# A nanobody against a glyoxalase superfamily protein

The starting design was a 123-residue nanobody (VHH) that rested its three CDR loops against a Glyoxalase/Bleomycin resistance protein/Dioxygenase superfamily protein from Pseudomonadota. All structures and binding effects described here were computed, and none was tested experimentally.

Target sequence: MAETTGLNHLGLAVRDLAQTTAFFTDALGFDEIGRDETYPRTTVTDGTVRLTLWQTDAGAAAFDRRANIGLHHLALTVPSEAALMAIAQKLSATPGVRIAFMPEPMGAGPRKHMMLHEPGGIRIELVWPGA

Starting binder, numbered sequentially rather than by an antibody scheme: QVQLVESGGGLAKPGGSLRLSCVATGTTVSGAYLGWYRQAPGKDRELVAEITILGYTYYADSVKGRFTISRDDAKNAVYLQMSDLKSEDTAVYYCNIKVPTSSRRDGDFYDYWGQGTRVTVSS

Predicted starting complex, target first:
Amino acid sequence: MAETTGLNHLGLAVRDLAQTTAFFTDALGFDEIGRDETYPRTTVTDGTVRLTLWQTDAGAAAFDRRANIGLHHLALTVPSEAALMAIAQKLSATPGVRIAFMPEPMGAGPRKHMMLHEPGGIRIELVWPGA
Amino acid sequence: QVQLVESGGGLAKPGGSLRLSCVATGTTVSGAYLGWYRQAPGKDRELVAEITILGYTYYADSVKGRFTISRDDAKNAVYLQMSDLKSEDTAVYYCNIKVPTSSRRDGDFYDYWGQGTRVTVSS
């Protein structure tokens, strides 16, 4: 039996706090539910996942999943295939977002996923789990 | 062998205009994200403008309304029209091409850079 029962929240170090906060709120429809002006930090949620976003110092190294130990990507669930396709279309038109690959089957099952880099460079996967 | 050749840099007066060009060989710009970055002496390289595969544009706040990025996929080129130049625009300008990879093991994008073209804005 695991000693934990789930993810409470994930803290992300971000190069431009306003830019990455706006990505989650404006592109993915998250709500901002907290803010600390002194760090600075914001807290965003989609009602299930809670993320804390923490401003890095000036000159911080870019996100690099291959060179830096830490985050490889963040995967978020979307509620339907139609939602995945709609988000992909929206993100294709969102300045600063780079789509690594558009929605495609995930393995042999009915799941579909896509991968993007948010404007600060963090890799985000969107997954429709197939039912 | 991928090569990016920038041109169009030089000396300008405040309020003047320059047009930077970047032509790629060894890869196609079709299907890629194209951008211009700049680096002033003693500063980090910063993104100036980017144009997506579909033609949507991004601009740094410091250049909005003054600079225009465009692409010509038939000529394998990306351009930066710089208007109302200011002394703080003085920098080496680099074109950048990010090509989505087909390999999940490699990085998500092949990332190509030009050698840079110098822009100097002085009275």
């Amino acid at each position: 039996m695991a000693e934990t029962t789930g993810l409470n929240h994930l803290g992300l170090a971000v190069r431009d706090l306003a830019q990455t906060t706006a990505f989650f709120t404006d592109a993915l429809g998250f709500d901002e539910i907290g803010r600390d002006e002194t760090y600075p930090r914001t807290t965003v949620t989609d009602g299930t996942v809670r993320l804390t976003l923490w401003q890095t110092d000036a000159g911080a190294a870019a996100f690099d999943r291959r060179a830096n130990i830490g985050l490889h990507h963040l995967a978020l669930t979307v509620p339907s295939e139609a939602a995945l396709m709609a988000i992909a279309q929206k993100l294709s038109a969102t300045p600063g977002v780079r789509i690594a690959f558009m929605p495609e089957p995930m393995g042999a099952g009915p799941r579909k996923h896509m991968m993007l880099h948010e404007p600060g460079g963090i890799r985000i996967e969107l997954v429709w789990p197939g039912a | 062998q991928v090569q990016l050749v920038e041109s169009g840099g030089g000396l300008a007066k405040p309020g003047g205009s320059l047009r930077l060009s970047c032509v790629a060989t060894g890869t196609t710009v079709s299907g890629a994200y194209l951008g211009w970055y700049r680096q002033a002496p003693g500063k980090d390289r910063e993104l100036v403008a980017e144009i997506t595969i579909l033609g949507y544009t991004y601009y740094a706040d410091s250049v909005k309304g003054r600079f225009t990025i465009s692409r010509d996929d038939a000529k394998n080129a990306v351009y930066l029209q710089m208007s109302d130049l200011k002394s703080e625009d003085t920098a080496v300008y680099y074109c950048n091409i990010k090509v989505p990879t087909s390999s999940r093991r490699d990085g998500d994008f092949y990332d190509y850079w030009g050698q840079g073209t110098r822009v100097t804005v002085s009275s």

The interface centered on a target strand carrying Arg98, Ile99 and Ala100. Binder Tyr33 in CDR1 lay against target Arg98 and hydrogen-bonded to the Ile99 backbone. In CDR2, Glu50 formed a salt bridge with the same arginine, while Leu54 and Tyr56 met target Ser92 and Ala93 on a helix.

In CDR3, Phe109 covered the strand and target His117, and Asp108 paired with target Arg65 and Arg123. Binder Lys98 sat beside target Arg98, bringing two positive charges together. Each binder mutant was compared with the baseline, the best design up to that point.

## D108Q and F109I

In this mutant, the predicted interaction with the target was greatly weakened, and no reliable pose emerged. Glutamine removed the charge that had paired with target Arg65 and Arg123, while isoleucine replaced the ring covering the strand. Either loss could have been responsible.

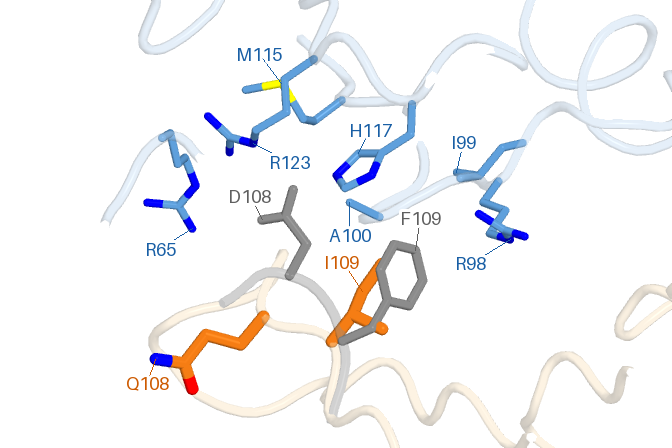
D108Q and F109I are laid onto the earlier pose near target Arg65, Arg98, His117 and Arg123, with old side chains gray, new ones orange and target residues blue. In every panel, a dashed line is a polar contact in that particular model; a bond that most other predictions lack is treated as absent in the text.

## Y33F, K98L, R105P and F109Y

Compared with the baseline, this binder showed a large loss of predicted affinity and could not be placed with confidence. Leu98 removed a positive charge beside target Arg98, but Phe33 lacked the hydroxyl for bonding to the target Ile99 backbone. Pro105 and Tyr109 may also have disturbed CDR3, so no single cause could be assigned.

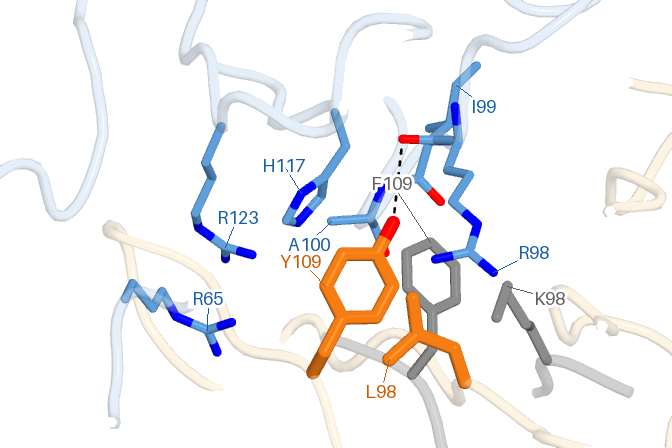
F109Y and K98L are shown with target Arg98, Ile99, Ala100 and His117.

## Y33P, P100L, R104S and R105H

Set against the baseline, this mutant was computed to be far worse, with no dependable pose. The three CDR3 residues had only grazed the target, whereas Tyr33 had supplied both packing and a hydrogen bond. Its loss was a plausible cause, although altered loop shape could also have contributed.

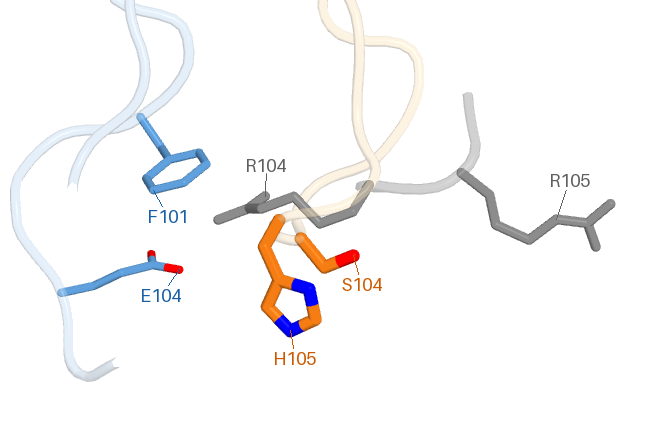
R105H and R104S are laid onto the earlier pose beside target Phe101 and Glu104.

## Y110E

The predicted consequence of Y110E was improved binding. Neither side chain held a steady target contact, but neighboring residues adjusted. Binder Pro100 now packed against target Ala100, and binder Ser103 met target Phe101 and hydrogen-bonded to Glu104. The close approach of like charges at binder Lys98 disappeared, as did contacts from binder Asp106 to target Arg65 and from binder Asp108 to target Ala100.

The benefit was probably indirect, through loop shape or added negative charge near an arginine-rich surface. Y110E was carried forward.

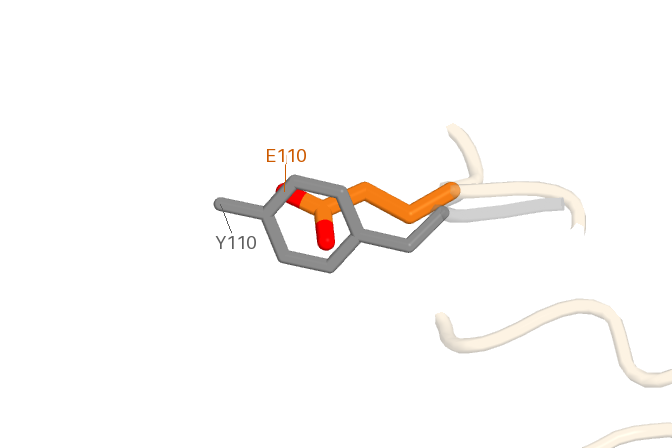
Y110E is shown with no target residue close enough to be drawn.

## Y58W and S102G

The modeled interface of this mutant was better than the baseline's. Binder Tyr58 had only brushed target Pro95, whereas the broader Trp58 packed against it, a common pairing of aromatic and proline rings. Binder Gly102 lightly touched target Ala100 and Phe101, and binder Gly107 gained a backbone hydrogen bond to target His117. Either packing or loop freedom might have helped, and both mutations were kept.

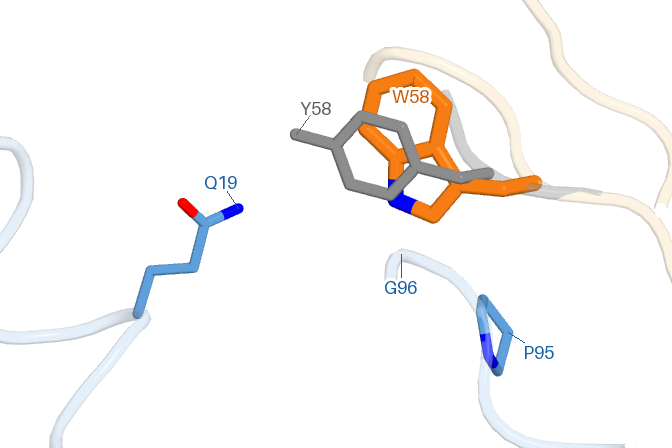
Y58W is shown with target Gln19, Pro95 and Gly96.

## G107Q

In the G107Q mutant, the computed interaction was much weaker, and the pose became uncertain. The backbone of binder Gly107 had hydrogen-bonded to target His117 and Arg123. Glycine permits tight turns and close approaches, so a side chain here may have crowded the interface or strained the loop.

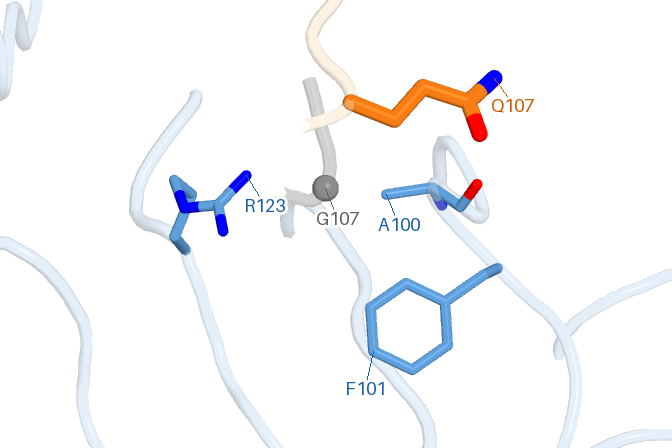
G107Q is shown with target Ala100, Phe101 and Arg123.

## K98W and G107Q

Relative to the baseline, this binder showed a steep loss of expected affinity. In a shifted pose, Trp98 lay against target Arg98 without lysine's repulsion, and Gln107 engaged target Ala100 but lacked glycine's bond to His117. Despite new contacts with target Ser92, binder Ser103 lost target Phe101 and Glu104, and binder Asp106 lost target His72. Since G107Q had been damaging alone, this said little about Trp98.

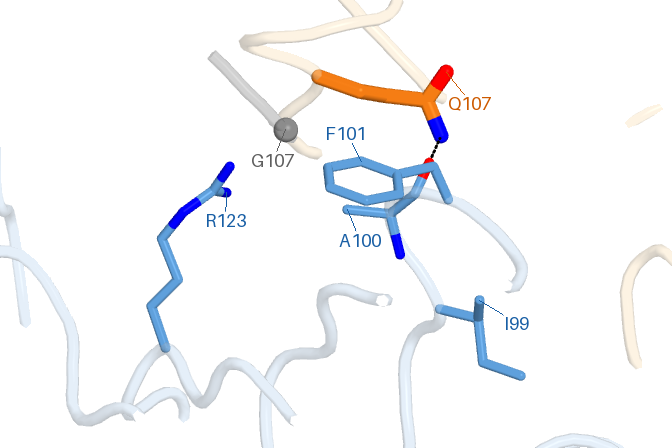
G107Q is shown with target Ile99, Ala100, Phe101 and Arg123.

## E50R

Against the baseline, E50R came out far worse in the prediction, and no convincing pose was found. Binder Glu50 had formed a salt bridge with target Arg98. Reversing its charge probably turned attraction into repulsion at the center of the site.

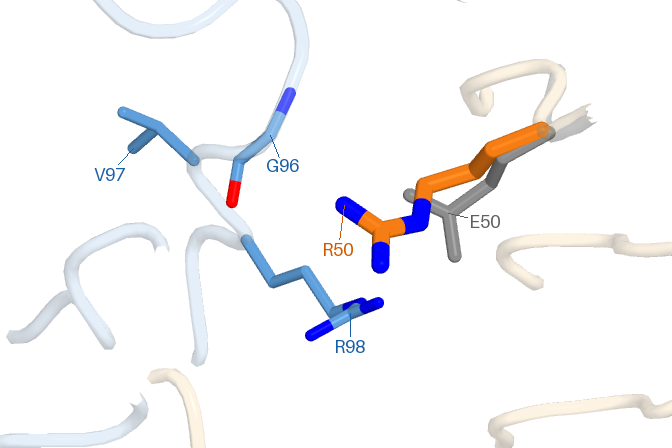
E50R is laid onto the earlier pose near target Gly96, Val97 and Arg98.

## T52N and Y56Q

With T52N and Y56Q, predicted binding improved. Binder Gln56 kept tyrosine's contact with target Ala93 and also reached Pro95, while binder Asn52 only skimmed target Ser92 and Thr94. Binder Leu54 gained packing against target Ala93. CDR2 appeared to fit the end of the helix more closely, though neither mutation was tested alone. Both joined the baseline.

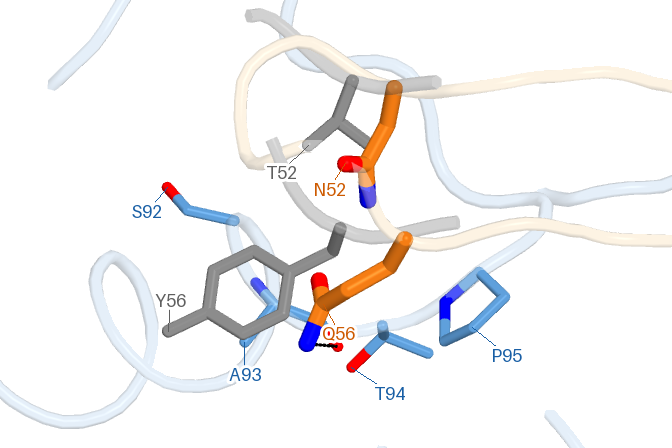
Y56Q and T52N are shown with target Ser92, Ala93, Thr94 and Pro95.

## Y33H, G102P, S103A and G107Y

This mutant's interface was estimated to be far worse than the baseline's. Binder His33 stayed against target Arg98 but lost the bond to the Ile99 backbone, and binder Ala103 gave up target Phe101 and Glu104. Binder Tyr107 reached target Arg66 instead of bonding to His117 and Arg123, while binder Pro102 remained marginal. The scattered losses apparently outweighed the new contacts.

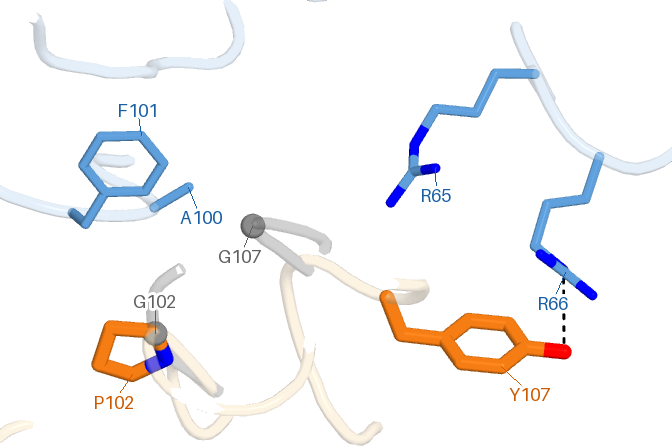
G107Y and G102P are shown near target Arg65, Arg66, Ala100 and Phe101, with the old binder laid onto the new pose.

## G107Q and F109V

In this mutant, the modeled interaction was severely weakened, leaving no trustworthy pose. It repeated the unfavorable Gln107 and shrank the side chain that had spanned the target strand and His117. Both mutations may have contributed.

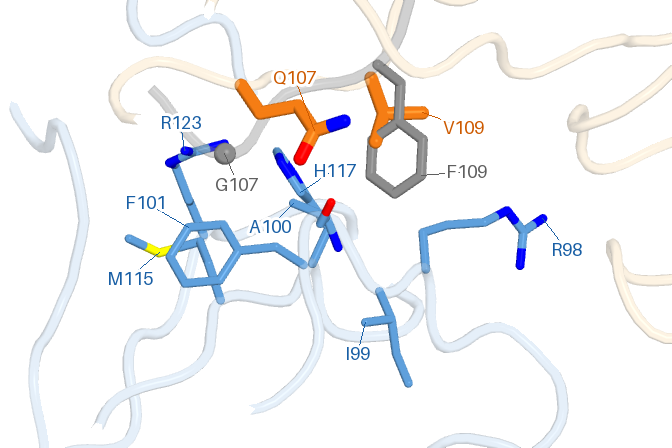
G107Q and F109V are shown with target Arg98, Ile99, Ala100, His117 and Arg123.

## F109V

Compared with the baseline, the binder carrying F109V alone showed a large drop in predicted affinity. Valine retained contact with target Arg98 but not Ile99, Ala100 or His117. The pose shifted, and although binder Arg105 gained a salt bridge to target Glu104, binder Tyr33 lost its hydrogen bond and Glu50 its salt bridge. Leaving this patch without a large side chain seemed to unseat the binder.

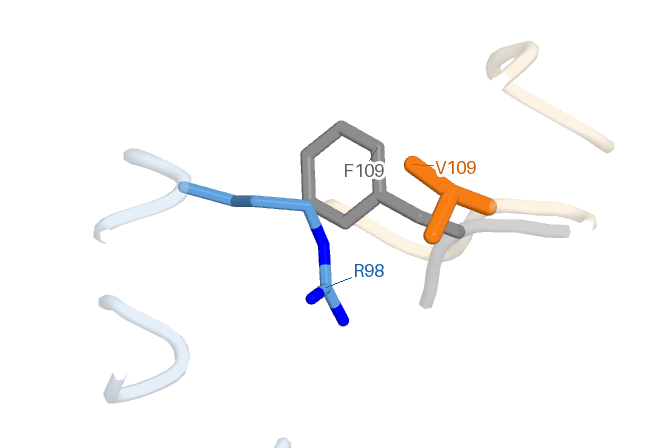
F109V is shown beside target Arg98, with the old binder laid onto the new pose.

## I53L and K98W

Set beside the baseline, this pair was computed to be far worse. Binder Leu53, like isoleucine before it, made no steady contact. Binder Trp98 reached target Arg98 and His117, but binder Phe109 lost its packing on target Arg98, Ile99 and Ala100. The two aromatic side chains appeared to compete for one surface.

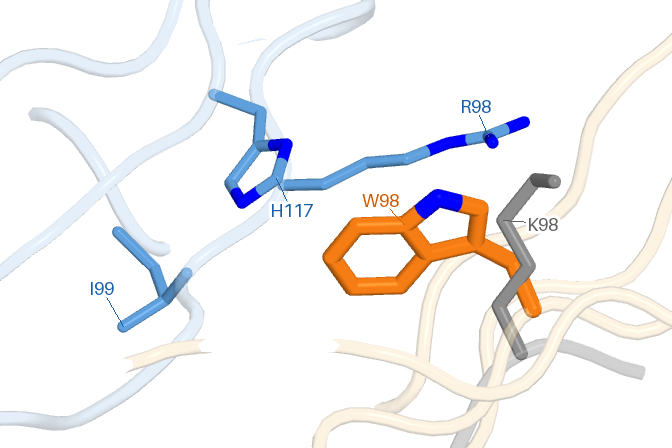
K98W is shown with target Arg98, Ile99 and His117.

## Y33E, S103Q, D106E and F109Y

The expected consequence of these mutations was much poorer binding, and the pose could not be resolved. Binder Asp106 had paired with target Arg65 and Arg123 and hydrogen-bonded to His72, a network that the longer glutamate might not have fitted. The other three mutations also altered established contacts, so the cause remained open.

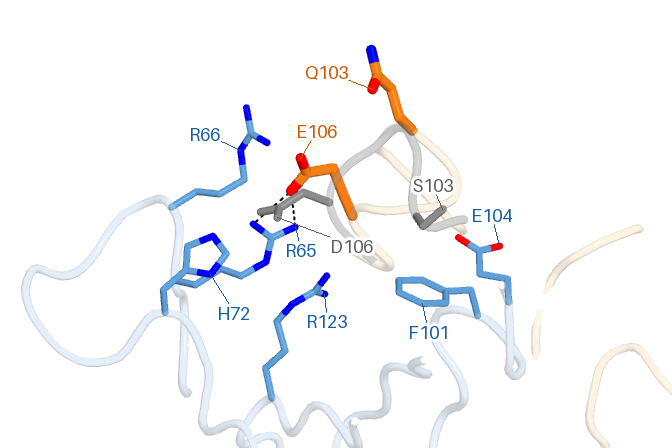
D106E and S103Q are shown with target Arg65, His72, Phe101, Glu104 and Arg123.

## I53L, T57I, K98W and F109V

The predicted interface of this mutant was better than the baseline's. The pose shifted, and binder Trp98 covered target Arg98, Ile99, Ala100 and His117, the patch formerly held by Phe109. Binder Val109 merely brushed target Arg66, Leu53 grazed target Ile99, and Ile57 made no steady contact. Framework Tyr37 gained a hydrogen bond to target Arg98, and binder Glu50 added contacts with target Pro95 and Gly96, while packing on target Ala93 was lost.

On this same baseline, both F109V and the I53L/K98W pair had fared badly. Valine probably made room for tryptophan, which in turn replaced the missing ring, although a contribution from T57I could not be excluded. All four were carried forward.

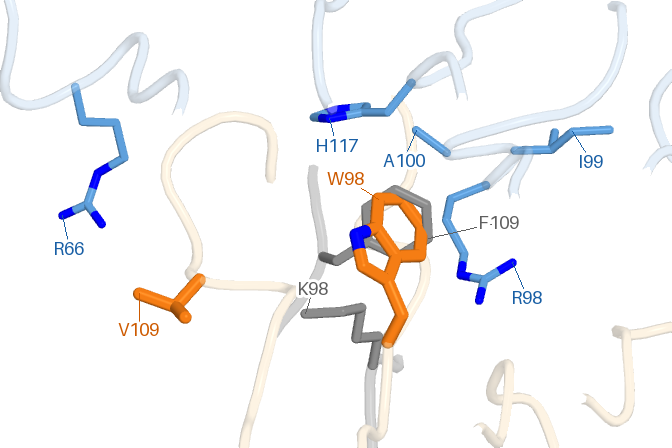
K98W and F109V are shown with target Arg66, Arg98, Ile99, Ala100 and His117.

## W58Y

In the W58Y mutant, the predicted interaction was essentially preserved. Tyrosine packed against target Pro95 as tryptophan had, suggesting that either ring sufficed in this pose. The baseline kept Trp58.

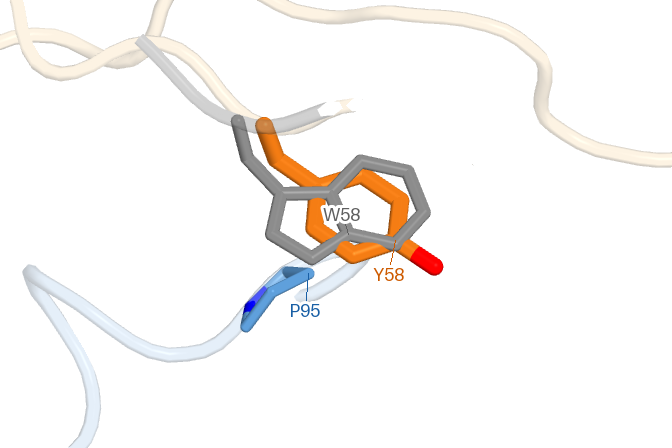
W58Y is shown with target Pro95.

## The final design and what the target favored

The best design carried T52N, I53L, Y56Q, T57I, Y58W, K98W, S102G, F109V and Y110E. It was predicted to bind far better than the start, with a confidently modeled interface.

Final binder: QVQLVESGGGLAKPGGSLRLSCVATGTTVSGAYLGWYRQAPGKDRELVAEINLLGQIWYADSVKGRFTISRDDAKNAVYLQMSDLKSEDTAVYYCNIWVPTGSRRDGDVEDYWGQGTRVTVSS

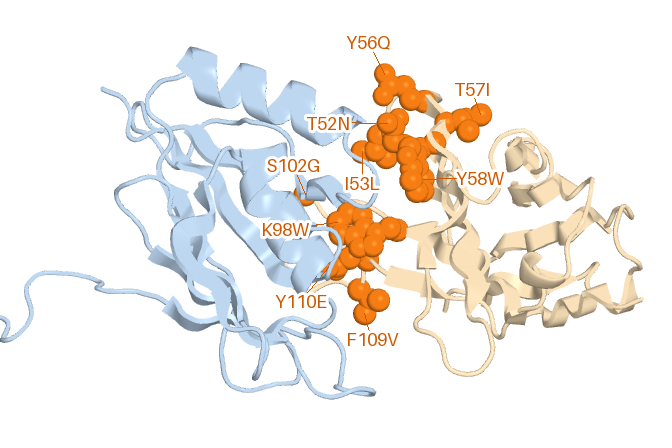
The final complex is shown with the target pale blue, the binder pale orange and side chains that differ from the start as orange spheres.

The predictions favored one large aromatic side chain over target Arg98, Ile99, Ala100 and His117, supplied by binder Phe109 or by Trp98 alongside a small Val109. Around target Arg98, they favored binder Tyr33 for packing and a bond to the strand backbone, Glu50 for its opposite charge, and Tyr37 for a hydrogen bond.

Acidic residues suited the other basic patch, where binder Asp106 paired with target Arg65 and Arg123, and binder Glu110 finally paired with Arg65 too. Along the strand, binder Pro100 packed against target Ala100, binder Gly102 bonded to its backbone, and the small, polar Ser103 engaged target Phe101 and Glu104. In CDR2, polar Asn52 and nonpolar Leu54 met target Ser92, and an aromatic residue at 58 covered target Pro95.

The predictions disfavored a positive charge at binder position 50, an uncovered strand, and aromatic rings at both 98 and 109. Every mutant that replaced binder Gly107, Tyr33 or Ser103 also fared far worse, although only Gly107 was changed alone.